Scientist: A phenylalanine stands out on a strand of our target, the minor capsid protein, in a site that also includes a lysine and a cluster of aspartates. The binder is a nanobody.

The target sequence is: MIDKRLLTDNVSVTKVQKKNDFGDLTYSEPISVESVRFDREVTVSGVDNSKTKTKAGTLFVYPSISRVDVDDTWLEAVVNDGSRDYIIKSIQPNFLNGKLFSYEIGVI

The starting nanobody is: EVQLVESGGGLVQPGRSLTLSCAASGFTSKNIVYGWYRQAPGKQRELVAAIGNQWTYYADSVKGRFTISRDNAKNSIYLQMNSLRPEDTALYYCAAFYTRTDDEYWGQGTQVTVSS

Colleague: That is the target's Phe95, counting sequentially along each chain, as we also do for the nanobody in place of antibody numbering. Every structure and every effect on binding here comes from computation, not experiment.

Scientist: The first step is Ile32Thr in the binder's CDR1, where the isoleucine has no lasting contact with the target. Does it enhance binding?

Colleague: Yes, predicted binding is enhanced, and the substitution is kept. The threonine makes no lasting contact either, but binder Asn31 now rests against target Asp71, and binder Asn53 hydrogen-bonds to the backbone of target Asp72. The smaller side chain may help indirectly, by letting the neighbouring loops settle.

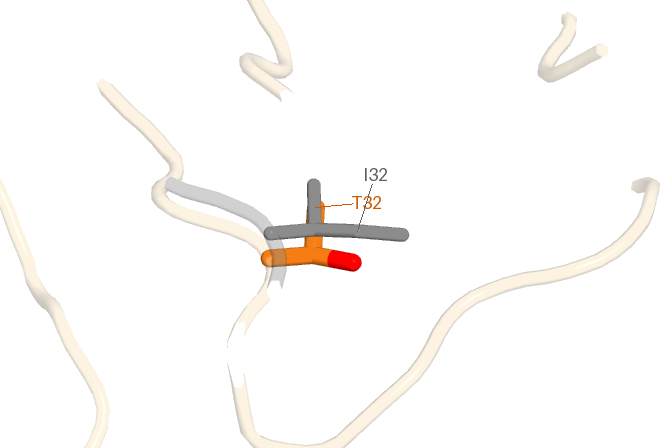
Ile32Thr is shown with the old side chain gray and the new one orange, with no target residue, otherwise blue, near enough to draw. Dashes in these pictures mark polar contacts in a single prediction; a bond that most other predictions lack is treated as absent in the text.

Scientist: In CDR2, binder Asn53 has that backbone hydrogen bond and lies against target Asp71 and Asp72. How would you summarise the effect of Asn53Arg?

Colleague: Greatly reduced binding in the prediction. Arginine forms salt bridges with both aspartates, but the backbone hydrogen bond is gone. A short, well-placed polar group seems to be worth more here than complementary charge.

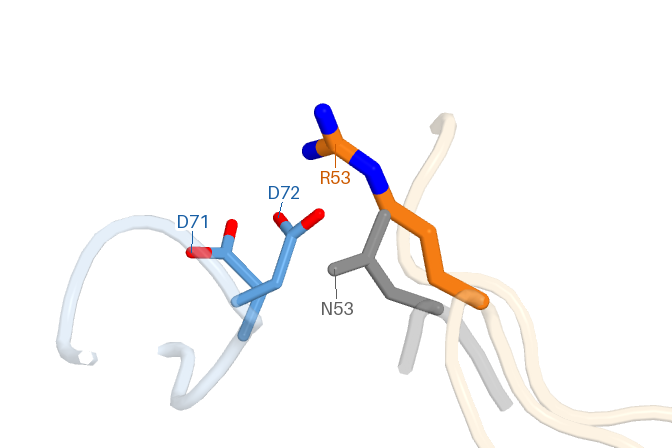
Asn53Arg is shown with target Asp71 and Asp72.

Scientist: Binder Gly52, next door, makes no persistent contact with the target. Is Gly52Ile worth pursuing?

Colleague: No, it is predicted to bind far worse. The isoleucine reaches target Leu100, but binder Trp55 leaves target Phe95 and Leu100 for Asp71 and Asp72. Binder Asn53 still hydrogen-bonds to target Asp72, though no longer to its backbone. The added bulk probably pushes the tryptophan off its hydrophobic seat.

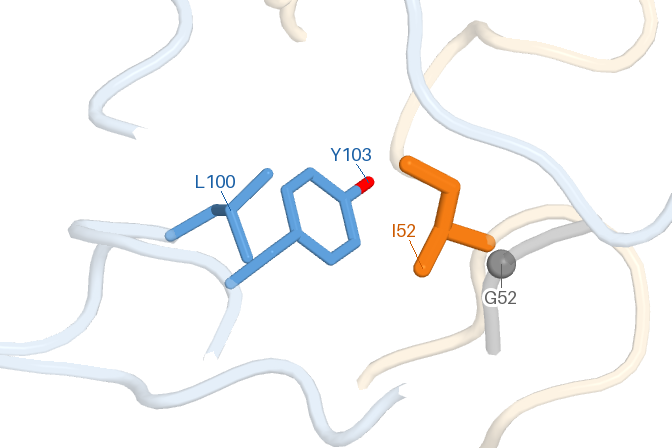
Gly52Ile is shown with target Leu100 and Tyr103.

Scientist: In the best design so far, that CDR2 tryptophan sits against target Pro93, Phe95, Leu100 and Tyr103, and hydrogen-bonds to Tyr103. Is binding enhanced by Trp55Tyr?

Colleague: No, predicted binding is sharply diminished. The variant cannot be placed reliably on the target, so its contacts are unknown. Tyrosine is also aromatic, but its smaller ring presumably cannot cover the patch and donate a hydrogen bond from the same place.

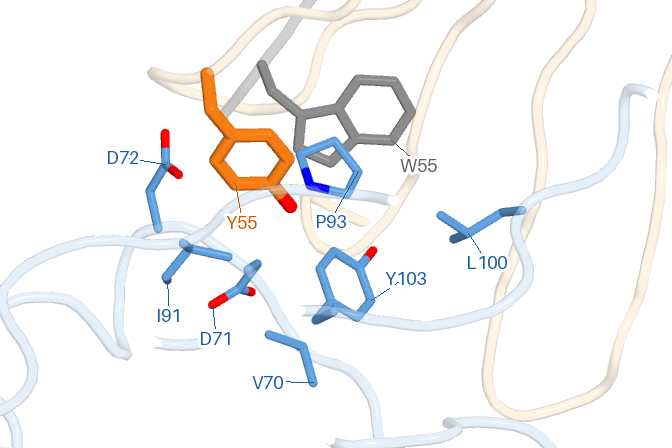
Trp55Tyr is shown among target residues including Ile91, Pro93, Leu100 and Tyr103.

Scientist: Binder Gln54, also in CDR2, touches target Asp72 and Leu75. What is the consequence of Gln54Asn?

Colleague: Essentially unaltered binding, as modelled, so glutamine stays. The shorter amide still meets target Asp72 but not Leu75, which suggests that the leucine contact contributes little.

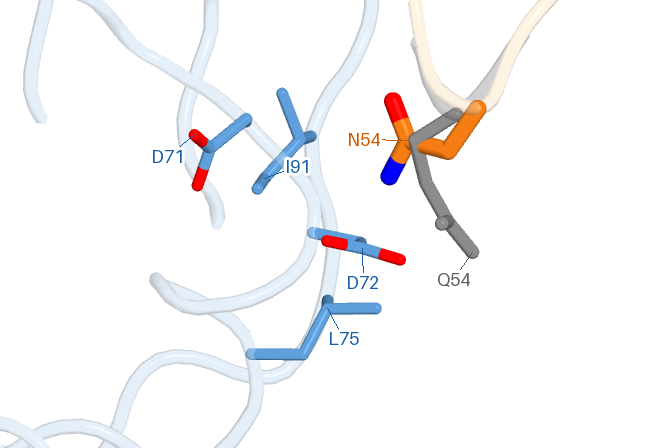
Gln54Asn is shown with target Asp71, Asp72, Leu75 and Ile91.

Scientist: Over in CDR3, binder Glu104 forms a salt bridge with target Lys99. Is Glu104Trp worth taking further?

Colleague: No, it is expected to bind far worse, and no dependable bound arrangement emerges. A bulky neutral ring cannot supply the negative charge that pairs with the lysine, and it may also crowd its neighbours.

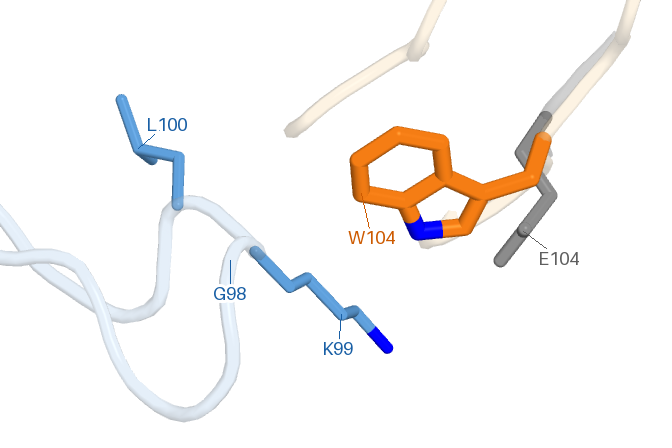
Glu104Trp is shown with target Gly98, Lys99 and Leu100.

Scientist: Binder Lys30 in CDR1 has a salt bridge to target Asp72. Does Lys30Glu enhance binding?

Colleague: No, computed binding is greatly diminished, and the binder's placement becomes uncertain. Reversing the charge puts a carboxylate beside the target's aspartates, probably turning attraction into repulsion.

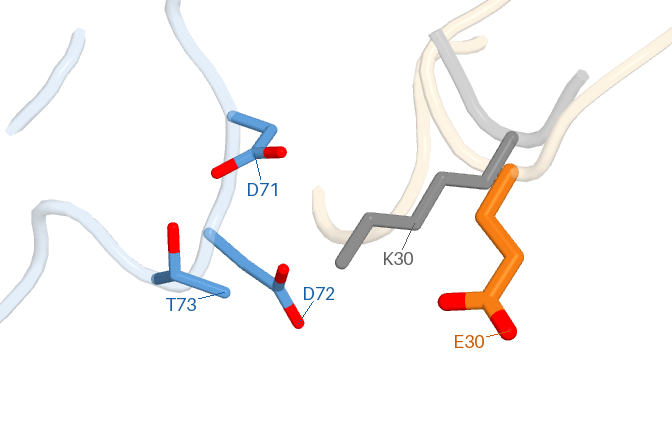
Lys30Glu is shown with target Asp71, Asp72 and Thr73.

Scientist: Lys30Pro replaces the same partner of target Asp72 with a neutral residue. Sum up its effect on binding.

Colleague: Reduced binding is predicted, though less severely than with glutamate. Proline has no sustained contact with the target, and binder Asn31 loses a hydrogen bond to target Asp69. Together, these steps suggest that removing the positive charge is costly and reversing it is costlier, although proline may also reshape the loop.

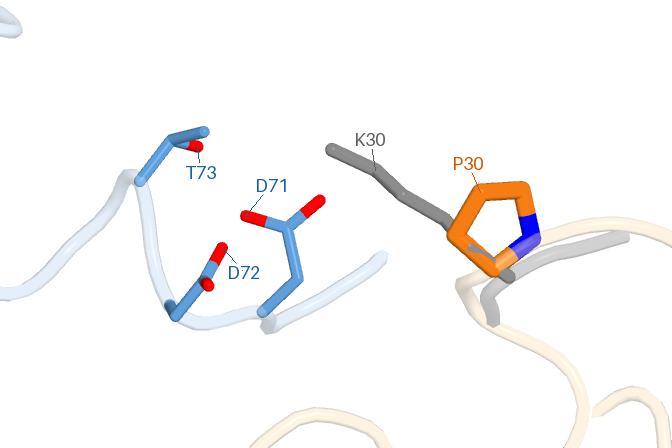
Lys30Pro is shown with target Asp71, Asp72 and Thr73.

Scientist: Binder Phe97 in CDR3 leans on target Lys99. Is Phe97Leu worth pursuing?

Colleague: No, its modelled binding is far worse. Leucine still touches the lysine, while over in CDR2 binder Asn53 loses its hydrogen bond to the backbone of target Asp72. The local contacts do not explain so large a drop, but the ring may help hold the binder's loops in position.

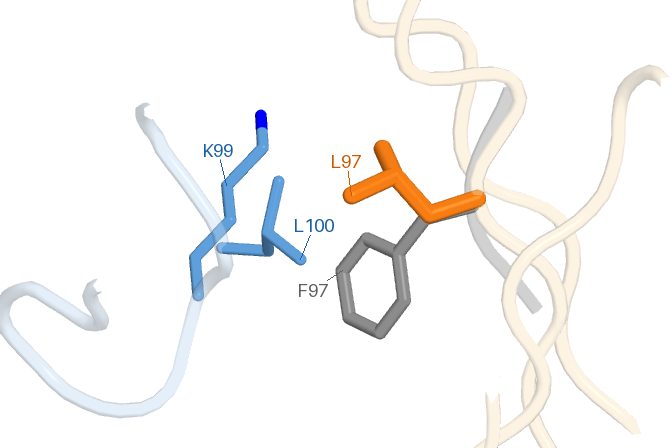
Phe97Leu is shown with target Lys99 and Leu100.

Scientist: Binder Tyr57 in CDR2 lies against target Phe95. Is binding enhanced by Tyr57Arg?

Colleague: Yes, it is predicted to be enhanced, and Arg57 joins Thr32 in the best design so far. Arginine keeps the contact with target Phe95 and adds a hydrogen bond to the backbone of target Pro93. Its long chain and flat tip can lie against a ring while donating to a carbonyl, which likely accounts for the gain.

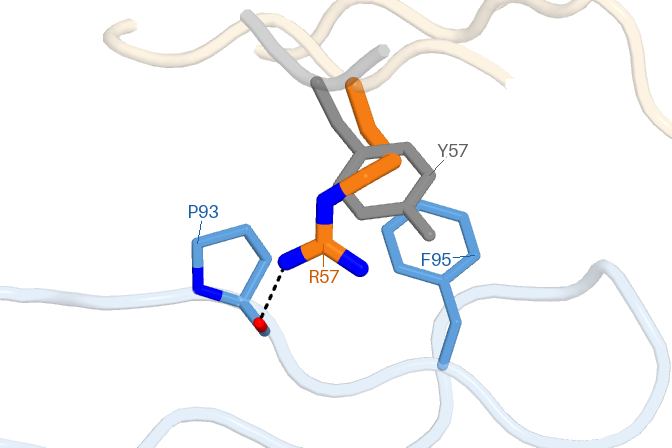
Tyr57Arg is shown with target Pro93 and Phe95.

Scientist: Binder Arg100 in CDR3 runs along target Arg67, Val68 and Asp69, hydrogen-bonding to the Arg67 backbone. What does Arg100Tyr do to binding?

Colleague: It greatly reduces predicted binding and leaves no trustworthy model of the complex. A rigid, neutral ring probably cannot follow this target loop as arginine does, or complement its aspartate.

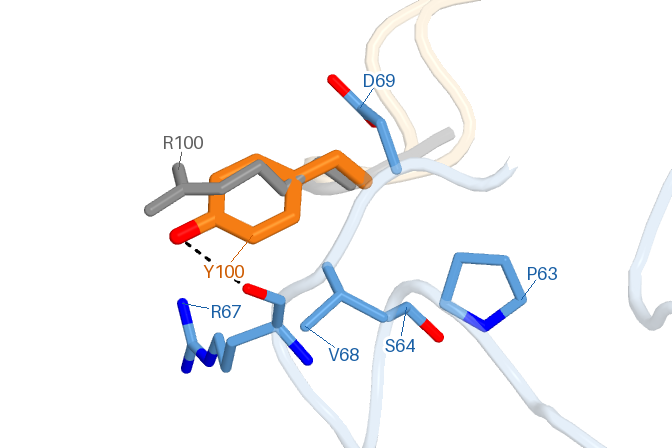
Arg100Tyr is shown with target Pro63, Ser64, Arg67, Val68 and Asp69.

Scientist: Binder Trp55 still covers target Pro93, Phe95, Leu100 and Tyr103, with its hydrogen bond to the tyrosine. Is Trp55Arg worth following up?

Colleague: No, it is computed to bind far worse, with no well-defined position on the target. Arginine can donate hydrogen bonds, but it would bring a charge into a largely hydrophobic patch. As with tyrosine, the missing feature is probably the broad indole surface.

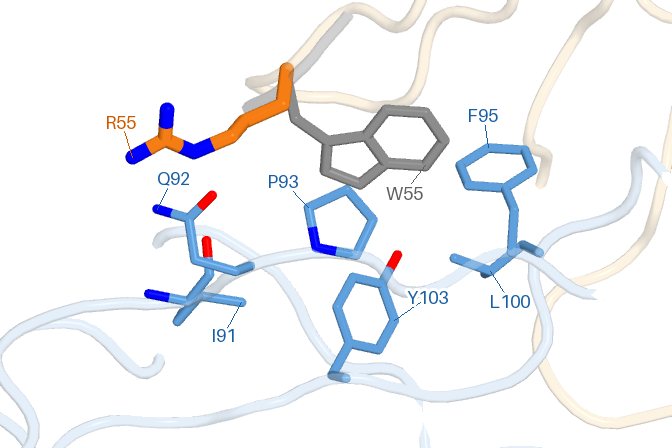
Trp55Arg is laid onto the earlier design's pose, with target residues including Pro93, Phe95, Leu100 and Tyr103.

Scientist: Binder Thr101 in CDR3 only grazes target Ser64. Does Thr101Ser enhance binding?

Colleague: No, predicted binding falls steeply, and the bound geometry is uncertain. So faint a contact does not explain that. Serine lacks only a methyl group, so perhaps threonine's branching helps to shape CDR3.

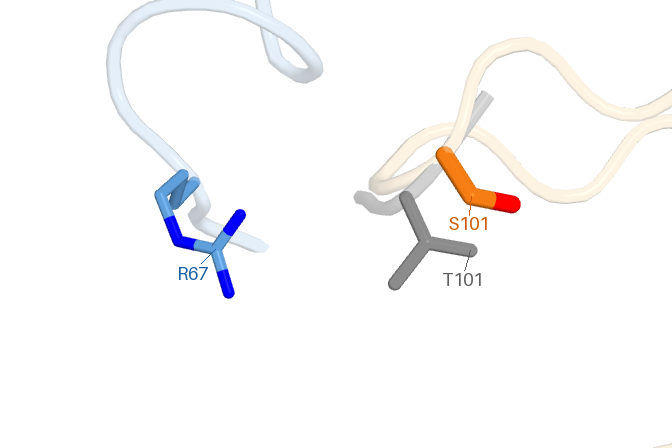
Thr101Ser is shown with target Arg67.

Scientist: In the best design so far, binder Gln54 just brushes target Asp71, Asp72, Ile91 and Tyr103. Summarise the consequence of Gln54Tyr.

Colleague: Binding is predicted to be about the same, so glutamine stays again. Tyrosine fits more closely against those residues and hydrogen-bonds to the backbone of target Ile91. However, binder Lys30 loses its salt bridge to target Asp72, and binder Asn31 loses its packing and hydrogen bond with target Asp71. The gains and losses appear to cancel.

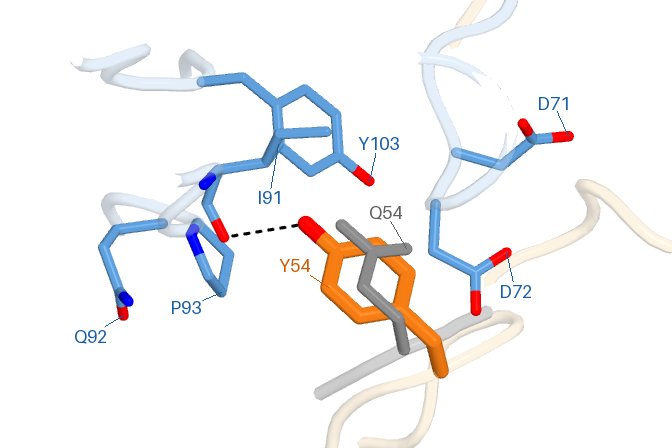
Gln54Tyr is shown with target residues including Asp71, Asp72, Ile91 and Tyr103.

Scientist: Binder Thr99 in CDR3 touches target Pro63 and Leu100, and its backbone hydrogen-bonds to that of target Ser64. Is Thr99Pro worth pursuing?

Colleague: Yes, it is expected to bind better, and it is carried forward. Proline keeps the same contacts, so they alone do not explain the gain. Its ring restricts the backbone and may hold CDR3 nearer its bound shape, while suiting the nonpolar neighbours.

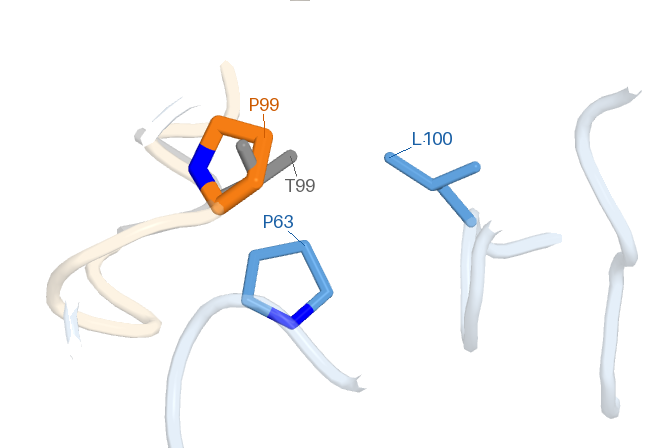
Thr99Pro is shown with target Pro63 and Leu100.

Scientist: With that proline in place, binder Trp55 retains its contacts with target Pro93, Phe95, Leu100 and Tyr103, hydrogen bond included. Does Trp55Arg enhance binding in this setting?

Colleague: No, modelled binding is again greatly diminished, and no reliable complex emerges. The substitution in CDR3 apparently cannot make up for removing the indole from the hydrophobic patch.

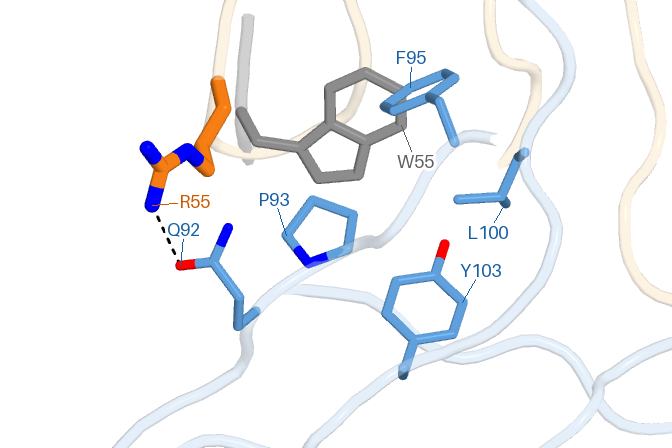
Trp55Arg is shown with target Gln92, Pro93, Phe95, Leu100 and Tyr103.

Scientist: Which design comes out best overall?

Colleague: The one carrying Ile32Thr, Tyr57Arg and Thr99Pro. It is predicted to bind far better than the starting nanobody, and its interface is modelled with confidence.

Its sequence is: EVQLVESGGGLVQPGRSLTLSCAASGFTSKNTVYGWYRQAPGKQRELVAAIGNQWTRYADSVKGRFTISRDNAKNSIYLQMNSLRPEDTALYYCAAFYPRTDDEYWGQGTQVTVSS

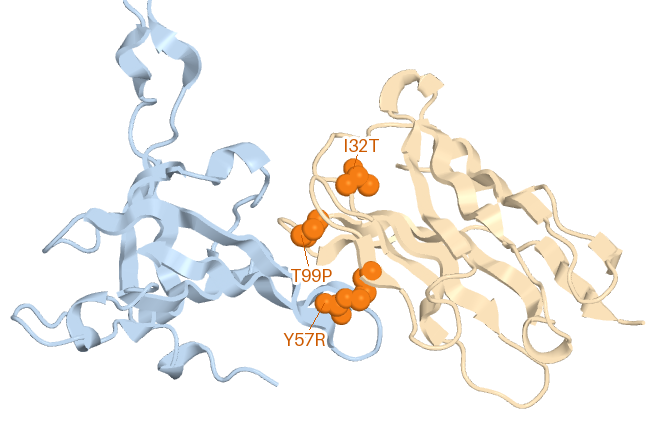
The whole final complex is shown with the target pale blue, the binder pale orange and the side chains that differ from the start as orange spheres.

Scientist: So what does this target want from a binder?

Colleague: On the target's hydrophobic patch around Phe95, the predictions favour tryptophan at binder position 55, with Gly52 apparently leaving it room and Arg57 combining packing with a backbone hydrogen bond. The binder's Tyr37, Leu47 and Ala50 also meet the region around target Phe95 and Gly98, though no step tests them.

Along the target's acidic stretch of Asp69, Asp71 and Asp72, they favour positive charge at binder Lys30 and Arg100 and a short neutral amide at Asn53, with binder Asn31 adding polar contact. Target Lys99 is met by the binder's acidic Asp102 and Glu104 and the ring of Phe97. The predictions also prefer threonine at binder positions 32 and 101 and proline at 99, possibly for loop shape, while position 54 accepts asparagine or tyrosine without benefit.

They argue against bulk at binder position 52, an acid at 30, tyrosine or arginine at 55, giving up the charges at 30, 100 or 104, and trimming the side chains at 97 or 101. Nor do they reward a new salt bridge or closer packing here when it comes at the cost of a well-placed hydrogen bond.